Designing a nanobody against a TraR/DksA family regulator

The target is a TraR/DksA family transcriptional regulator from Rhizobacter sp., and the binder is a nanobody of 113 residues.

Target sequence: MSPLTAQQTRSLELLLIEREKQLDAEIASARDATRQRNDARLGDVTDRKEGADQDVTEEVAEAETGRDITELNAVQAARLRLGAGLYGRCLDCAEPIAYARLQAQPAASRCARCQTGHEEKLGQQR

Starting design: QVQLVESGGGLVQPGRSLRLSCAASGYKFNRLHIAWYRQAPGKQRELVASINDRSNAMYADSVKGRFTISRDNGKNTVYLQMNSLKPEDTAVYYCNVEDTPYWGQGTQVTVSS

The two are predicted to dock like this:
Amino acid sequence: MSPLTAQQTRSLELLLIEREKQLDAEIASARDATRQRNDARLGDVTDRKEGADQDVTEEVAEAETGRDITELNAVQAARLRLGAGLYGRCLDCAEPIAYARLQAQPAASRCARCQTGHEEKLGQQR
Amino acid sequence: QVQLVESGGGLVQPGRSLRLSCAASGYKFNRLHIAWYRQAPGKQRELVASINDRSNAMYADSVKGRFTISRDNGKNTVYLQMNSLKPEDTAVYYCNVEDTPYWGQGTQVTVSS
């Protein structure tokens, strides 16, 4: 597997920067929406169906925000690896991560093989 | 849940050495990928070194050749040996389980003549 070229790395850095901005905005928007729903519950909201719909909406929004926060942490970690000169190397085996994999998942910290092994280890903890 | 506690920081003169410790608890330590980060006042946090579950290490360019990361699975501890310290190494040092949002309080390293 070939190491990333400087141009490939710069291109992926731009993807990471843009994704970070998107996630920051989505998380901020989700927090504003939660505040507005909470304000509506404290107001004159008497329809039980509306309350139940808001509860389901809140559960979905919390799950989506949790995934966004998890991805934001991974994106930020990838940018830190860029600054350290370690971006594009698998944390498990130290081999270059395929460029195509990084194009699809710029925050990836493991090559595809090691990612599968990592997920199996996490599953075994259950 | 993982709890990480950093220790071993201090005030040292340039050219001296320190050894930082990161003690982990509440998790299966031998499966963790652990990294040291540092943050100087007014600067972004930066990755210093990482060590995977097989004790393979990677280092930031700024510390390569001077710092060594290691792990002792029997003590659930990761170490950062910092040799040939320079004033630019002054920072709060944090350990972190890879890609998680949880940070400890850190340990201060100050390198000053």
């Amino acid at each position: 597997m070939s190491p990333l070229t400087a141009q490939q790395t710069r291109s992926l850095e731009l993807l990471l920067i843009e994704r970070e901005k998107q996630l920051d905005a989505e998380i901020a928007s989700a927090r504003d929406a939660t505040r507005q729903r909470n304000d509506a519950r404290l107001g004159d909201v008497t329809d039980r169906k509306e309350g139940a719909d808001q509860d389901v909406t809140e559960e979905v929004a919390e799950a989506e925000t949790g995934r966004d926060i998890t991805e934001l942490n991974a994106v930020q970690a990838a940018r830190l690896r860029l600054g350290a000169g370690l971006y594009g190397r698998c944390l498990d085996c130290a081999e270059p991560i395929a460029y195509a994999r990084l194009q699809a998942q710029p925050a990836a910290s493991r090559c595809a093989r090691c990612q599968t092994g990592h997920e199996e280890k996490l599953g075994q903890q259950r | 849940q993982v709890q990480l506690v950093e220790s071993g920081g201090g005030l040292v003169q340039p050219g001296r050495s320190l050894r930082l410790s990161c003690a982990a608890s509440g998790y299966k330590f031998n499966r963790l990928h652990i990294a040291w980060y540092r943050q100087a006042p007014g600067k972004q946090r930066e990755l210093v070194a990482s060590i995977n579950d097989r004790s393979n290490a990677m280092y930031a360019d700024s510390v390569k050749g001077r710092f060594t990361i290691s792990r002792d699975n029997g003590k659930n501890t990761v170490y950062l040996q910092m040799n040939s310290l320079k004033p630019e190494d002054t920072a709060v040092y944090y350990c972190n389980v890879e890609d998680t949002p949880y940070w400890g309080q850190g340990t201060q390293v100050t390198v000053s003549s």

Nothing here was tested in the laboratory: the structures and all changes in binding are a model's predictions. Residues are numbered sequentially along each chain, without an antibody numbering scheme.

The starting design uses both its framework and its complementarity-determining regions (CDRs). Framework residues Y37, L47 and A60 lie against a target helix carrying L80, R81 and A84, and the binder's D61 makes a backbone-to-backbone hydrogen bond with A84. In CDR1, R31 hydrogen bonds to the backbone of target K121, and H33 to target D92 and R110. In CDR2, N52 hydrogen bonds to the backbone of target L91 and D92, while M58 rests on target L86 and L91. Binder D53 forms a salt bridge with target K121 but also lies near the like charge of target D92. From CDR3, E98 leans on target L91 and D99 hydrogen bonds to target S109.

Each round makes one substitution in the nanobody and compares the result with the current lead, initially the starting design.

Round 1. Problem: What does D53->P do in CDR2? Solution: Predicted binding is weaker, and the substitution is dropped. Proline removes the repulsion from target D92, but also the salt bridge to target K121, and it constrains the backbone. The model cannot place this variant reliably, so a distorted loop is only a possible explanation.

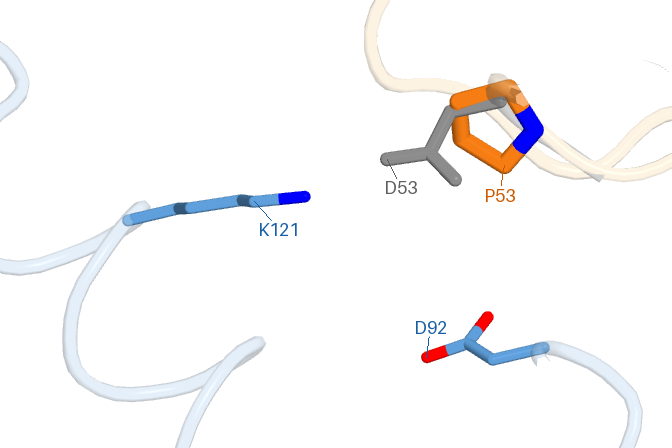
D53->P near target D92 and K121, with the old side chain in gray, the new one in orange and target residues in blue. Only one of the repeated predictions is pictured each time, with dashes for its possible hydrogen bonds; only those that persist from model to model count as bonds in the text.

Round 2. Problem: How does E98->Q in CDR3 fare? Solution: It is predicted to be damaging, so E98 stays. The glutamate rests against target L91, whereas the glutamine variant has no dependable pose. Since the two side chains are nearly the same shape, the result suggests that the negative charge matters.

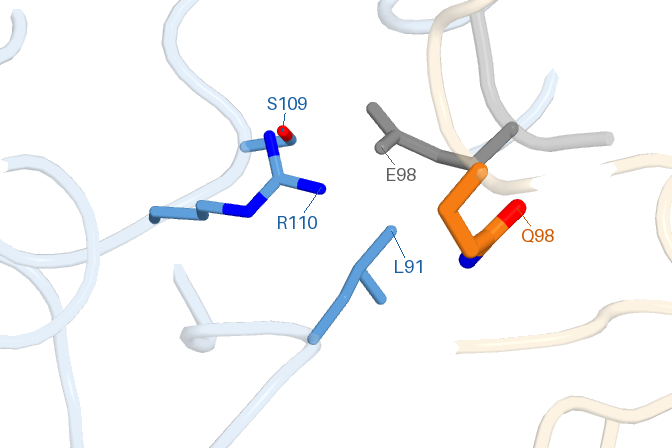
E98->Q with target L91, S109 and R110.

Round 3. Problem: What follows from Y27->F in CDR1? Solution: The model predicts weaker binding, and the current lead stands. Y27 has no lasting contact with the target, yet removing its hydroxyl leaves the complex uncertain. The contacts do not explain this loss.

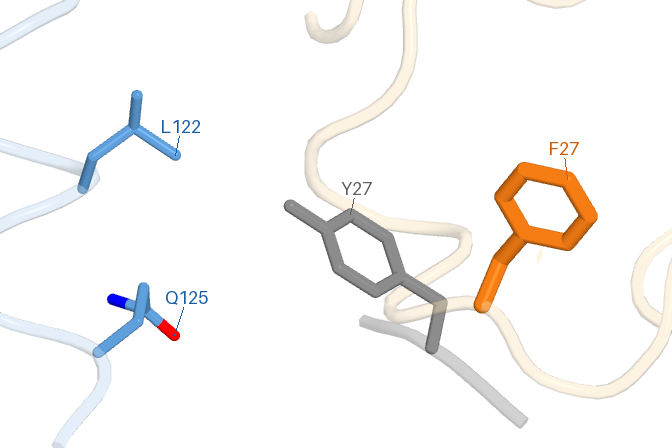
Y27->F with target L122 and Q125.

Round 4. Problem: What is the effect of Y59->F in CDR2? Solution: This substitution is predicted to be damaging and is not kept. The tyrosine only grazes target A84 and L86, and the phenylalanine variant cannot be positioned with confidence. The hydroxyl may support the nanobody's own structure, though the target contacts offer no evidence for that.

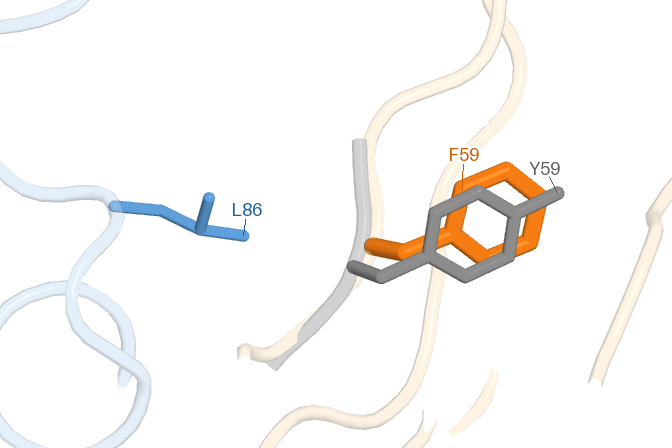
Y59->F beside target L86.

Round 5. Problem: How does N56->T in CDR2 compare? Solution: Predicted binding is stronger, and this variant becomes the current lead. The asparagine brushes target D92, while the threonine makes no persistent target contact in this design. No new interaction accounts for the gain, although a compact, branched side chain may favor a suitable loop shape.

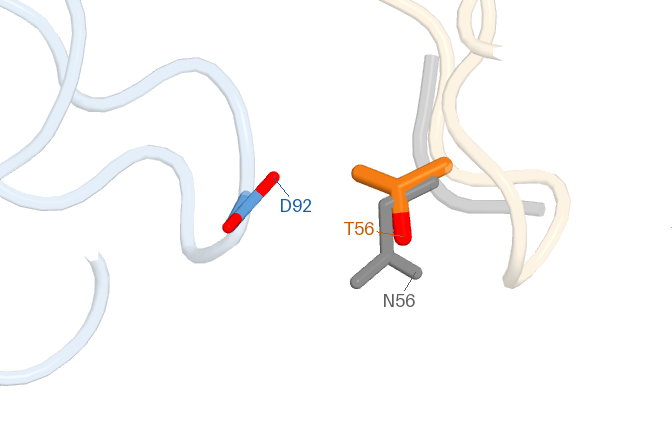
N56->T near target D92.

Round 6. Problem: What happens with M58->L in CDR2? Solution: Predicted binding is much weaker, so methionine is retained. M58 lies across target L86 and L91, a nonpolar patch in the loop region. Leucine is also hydrophobic, but it is shorter and branched, and the variant finds no convincing pose. The patch probably needs methionine's reach and flexibility.

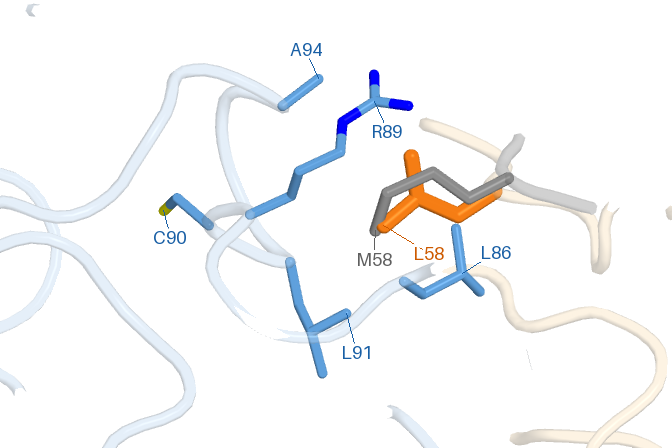
M58->L among target L86, R89, C90, L91 and A94.

Round 7. Problem: What does R31->N do in CDR1? Solution: It is predicted to be advantageous and joins T56 in the current lead. By this stage R31 no longer shows its starting hydrogen bond and only skims target Q125, as does the asparagine that replaces it. The contacts therefore leave the gain unexplained. One possibility is that it helps to remove a positive charge near target K121.

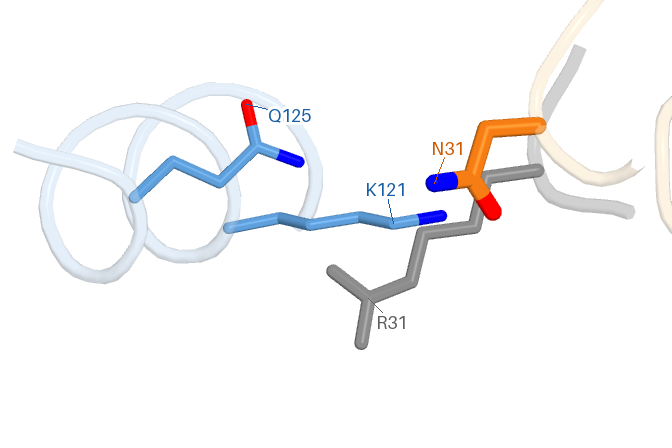
R31->N with target K121 and Q125.

Round 8. Problem: How does E98->I in CDR3 turn out? Solution: It is predicted to be severely damaging and is discarded. Because E98 rests on target L91, a hydrophobic replacement might seem a natural match, but the model loses confidence in how the proteins meet. As with glutamine, the charge is gone, and isoleucine's branching near the backbone may add a poor fit.

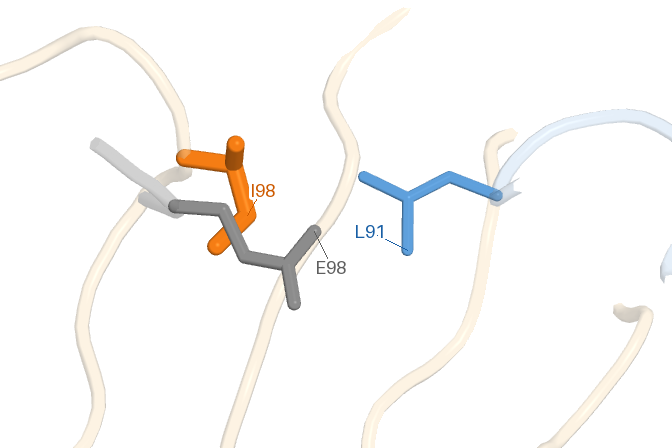
E98->I beside target L91, with the variant laid onto the earlier design's pose.

Round 9. Problem: What comes of N31->D in CDR1? Solution: Binding is predicted to be weaker, and N31 remains. Where asparagine has only a glancing contact with target Q125, aspartate hydrogen bonds to it and forms a salt bridge with target K121. These additions may not repay the cost of drawing a charged group away from water. Of the three residues tried here, the neutral one does best.

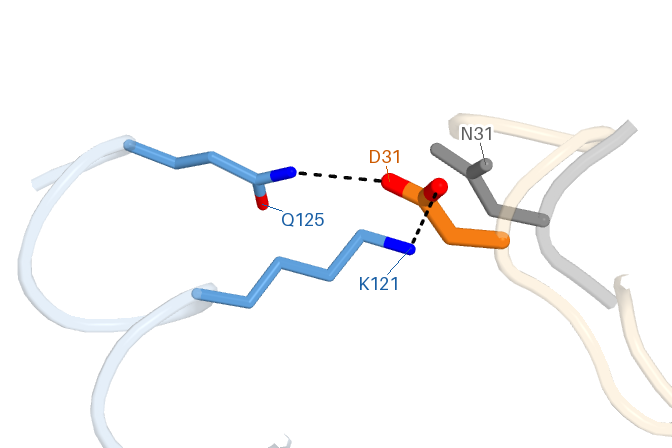
N31->D with target K121 and Q125.

Round 10. Problem: What is the result of P101->N in CDR3? Solution: Predicted binding is far weaker, so the proline stays. Its ring sits against N73 on the target helix, which the asparagine hardly reaches. Binder D99 gains a hydrogen bond to target S109, but that does not compensate. Proline probably contributes both a packing surface and stiffness to this short loop.

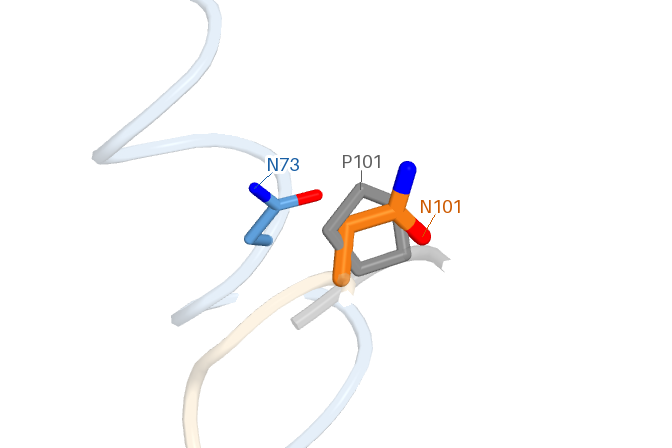
P101->N beside target N73.

Round 11. Problem: How does N52->S in CDR2 fare? Solution: The model predicts stronger binding, and the current lead now carries N31, S52 and T56. Serine gives up asparagine's hydrogen bonds to the backbone of target L91 and D92, touching them only lightly, and binder H33 loses its bond to D92. In exchange, binder T56 hydrogen bonds to the D92 backbone and nestles against target D92 and C93. The smaller residue seems to let its neighbor settle onto the target loop.

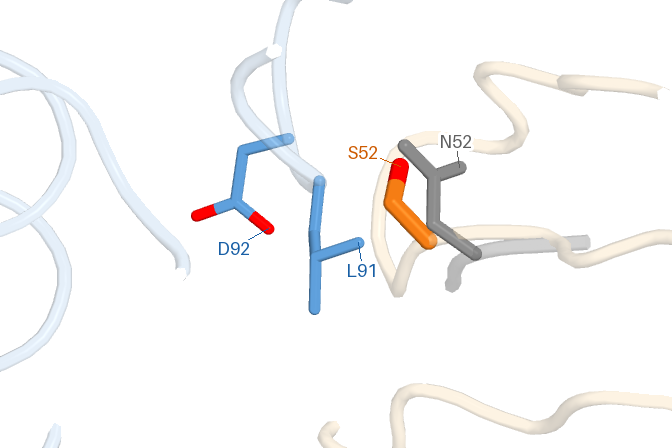
N52->S with target L91 and D92.

Round 12. Problem: What does S55->G do in CDR2? Solution: It is predicted to be tolerated, with no clear gain, so the current lead is unchanged. Neither residue holds a contact with the target, which fits the neutral result. Elsewhere, binder D99 and P101 slip away from target A74 and N73 without an evident penalty.

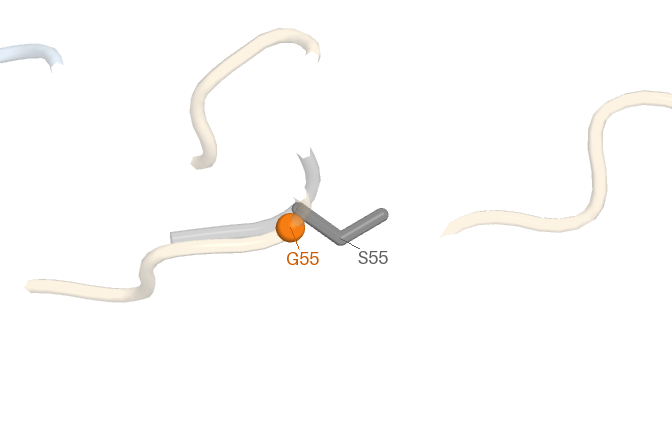
S55->G, with no target residue close enough to be drawn.

Round 13. Problem: What is the effect of S52->V in CDR2? Solution: Predicted binding becomes much weaker, and serine is kept. S52 sits at the edge of target L91 and D92, while the valine variant has no trustworthy pose. Both asparagine and serine can hydrogen bond, whereas valine is nonpolar and branched. It may crowd the target backbone without offering it a polar partner.

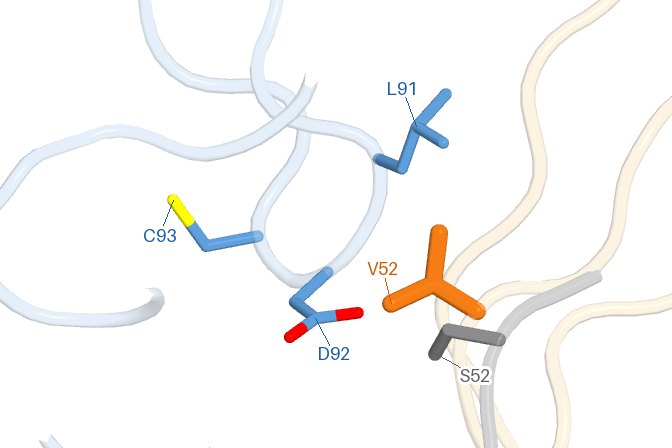
S52->V near target L91, D92 and C93, with the variant laid onto the earlier design's pose.

Round 14. Problem: How does D53->S in CDR2 compare? Solution: Predicted binding is about the same, and D53 stays. Serine keeps only a faint contact with target K121, losing the salt bridge but also the repulsion from target D92, so the two effects may cancel. Target R89 gains packing from binder M58 and a like-charged neighbor in binder K64. Since the bridge is dispensable here, the loss in round 1 more likely reflects proline's backbone constraint.

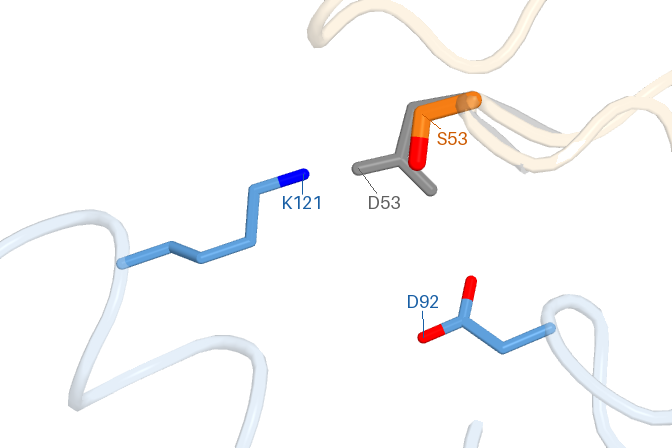
D53->S with target D92 and K121.

Round 15. Problem: What follows from E98->F in CDR3? Solution: The substitution is predicted to be damaging and is set aside. In the current lead, E98 rests on target L91, hydrogen bonds to target S109 and forms a salt bridge with target R110. Phenylalanine lies against L91 and S109 but supplies neither polar interaction. Binder S52 gains packing on target D92, while binder D99 leaves target A74. Aromatic bulk appears to be a poor trade for the carboxylate.

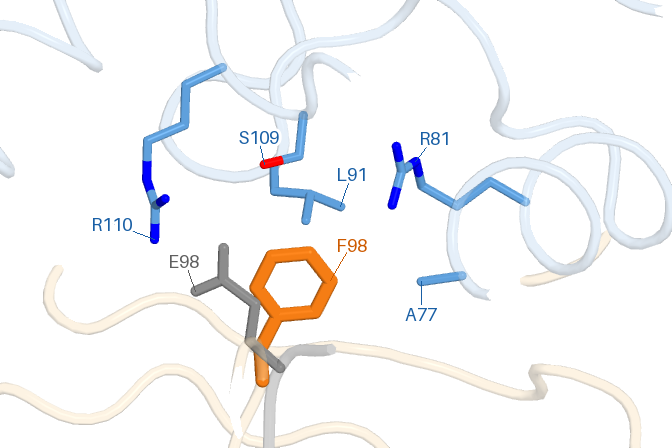
E98->F among target A77, R81, L91, S109 and R110.

Round 16. Problem: What happens with E98->V in CDR3? Solution: Predicted binding is weaker, and glutamate is retained. Valine scarcely reaches target L91 and loses the links to target S109 and R110. Binder H33 and D99 gain hydrogen bonds to target D92 and S109, respectively, and M58 meets target R89, but these do not make up the difference. Glutamine, isoleucine, phenylalanine and valine all lack the negative charge, which is the simplest explanation for their shared result.

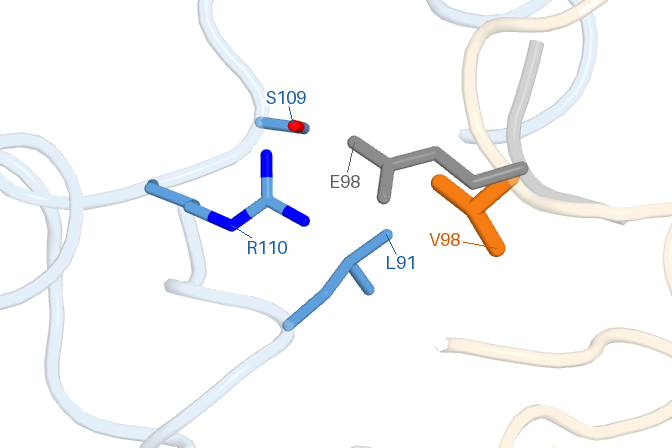
E98->V with target L91, S109 and R110.

Round 17. Problem: How does T56->R in CDR2 turn out? Solution: It is predicted to be strongly damaging, so T56 remains. Arginine preserves the hydrogen bond to the backbone of target D92, but its packing shifts from target D92 and C93 to C93 and A94. Binder D99 and P101 also lose their contacts with the target helix. Those were lost harmlessly in round 12, so the likelier cause is a long, charged side chain where a compact one fits.

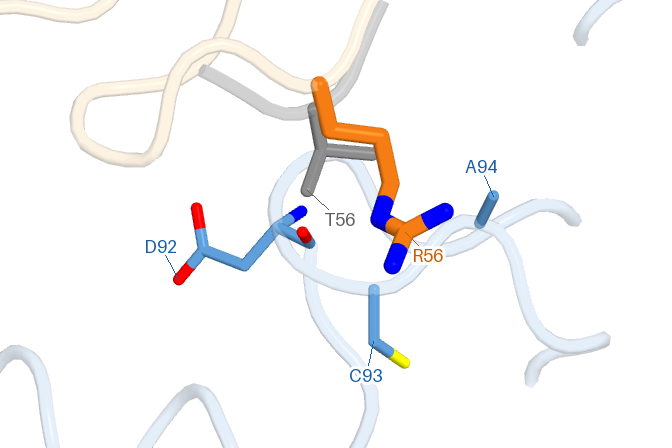
T56->R with target D92, C93 and A94.

Round 18. Problem: What does H33->M do in CDR1? Solution: The substitution is predicted to be tolerated but brings no advantage, and it is not adopted. Methionine lies against target L91 just as histidine does. Binder E98 switches its salt bridge from target R110 to R81, and T56 loses its packing on target C93, while binder S52 and M58 gain packing on target D92 and R89. These exchanges appear to balance.

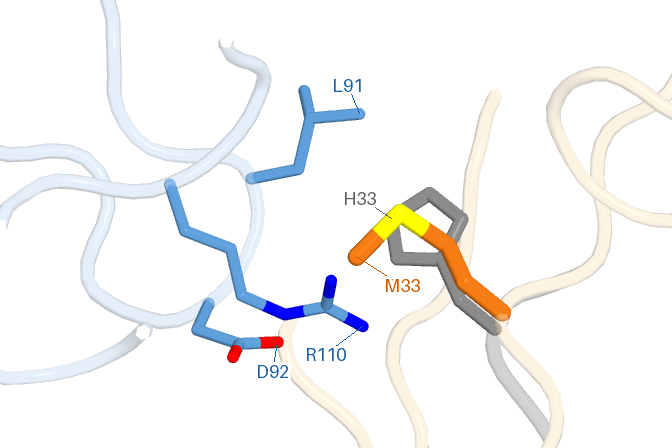
H33->M with target L91, D92 and R110.

Round 19. Problem: What is the effect of H33->T in CDR1? Solution: Predicted binding is essentially unchanged, and the current lead keeps H33. The smaller threonine trades packing on target L91 for light contact with L91 and R110, while binder M58 picks up target R89. Together with the methionine result, this suggests that histidine's ring is not essential.

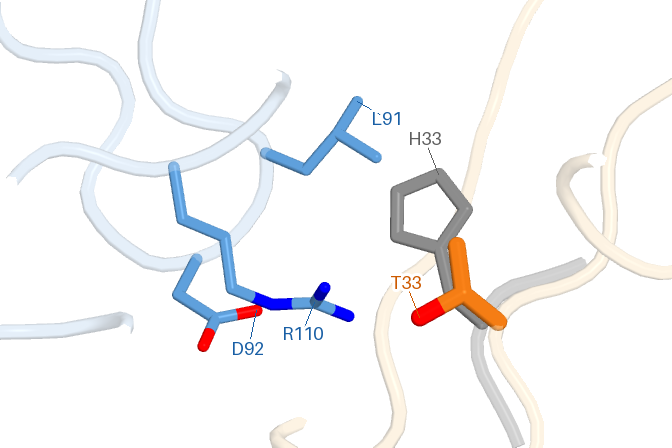
H33->T with target L91, D92 and R110.

The best design overall is the one from round 11, carrying R31->N + N52->S + N56->T. Its predicted binding is far stronger than that of the starting design, and the model is moderately confident in its interface.

Final design: QVQLVESGGGLVQPGRSLRLSCAASGYKFNNLHIAWYRQAPGKQRELVASISDRSTAMYADSVKGRFTISRDNGKNTVYLQMNSLKPEDTAVYYCNVEDTPYWGQGTQVTVSS

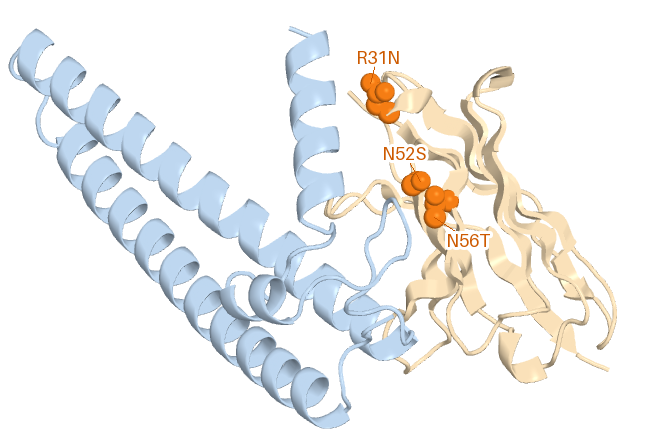
The whole final complex, with the target in pale blue, the binder in pale orange and the side chains that differ from the start as orange spheres.

The predictions favor a binder that covers the target's L91 loop and the adjoining helix. At the loop, they favor a flexible methionine at binder position 58 across target L86, L91 and A94, and a glutamate at 98 that rests on L91 while reaching target S109 and R110. They also favor a small polar serine at 52 alongside a compact threonine at 56, which meets target D92 and C93. At the helix, binder P101 against target N73 is worth preserving. Framework residues Y37, L47, A60 and D61 cover the stretch from target L80 to L86, although their importance was not tested.

At the periphery, the model prefers a neutral asparagine at binder position 31 and tyrosines at 27 and 59. It accepts methionine or threonine at 33, serine at 53 and glycine at 55. It disfavors removing the charge at 98, replacing P101 with asparagine, and introducing leucine at 58, valine at 52, proline at 53 or arginine at 56. An added salt bridge is no guarantee of stronger predicted binding, as aspartate at 31 shows, and close fit around the target loop appears to matter more.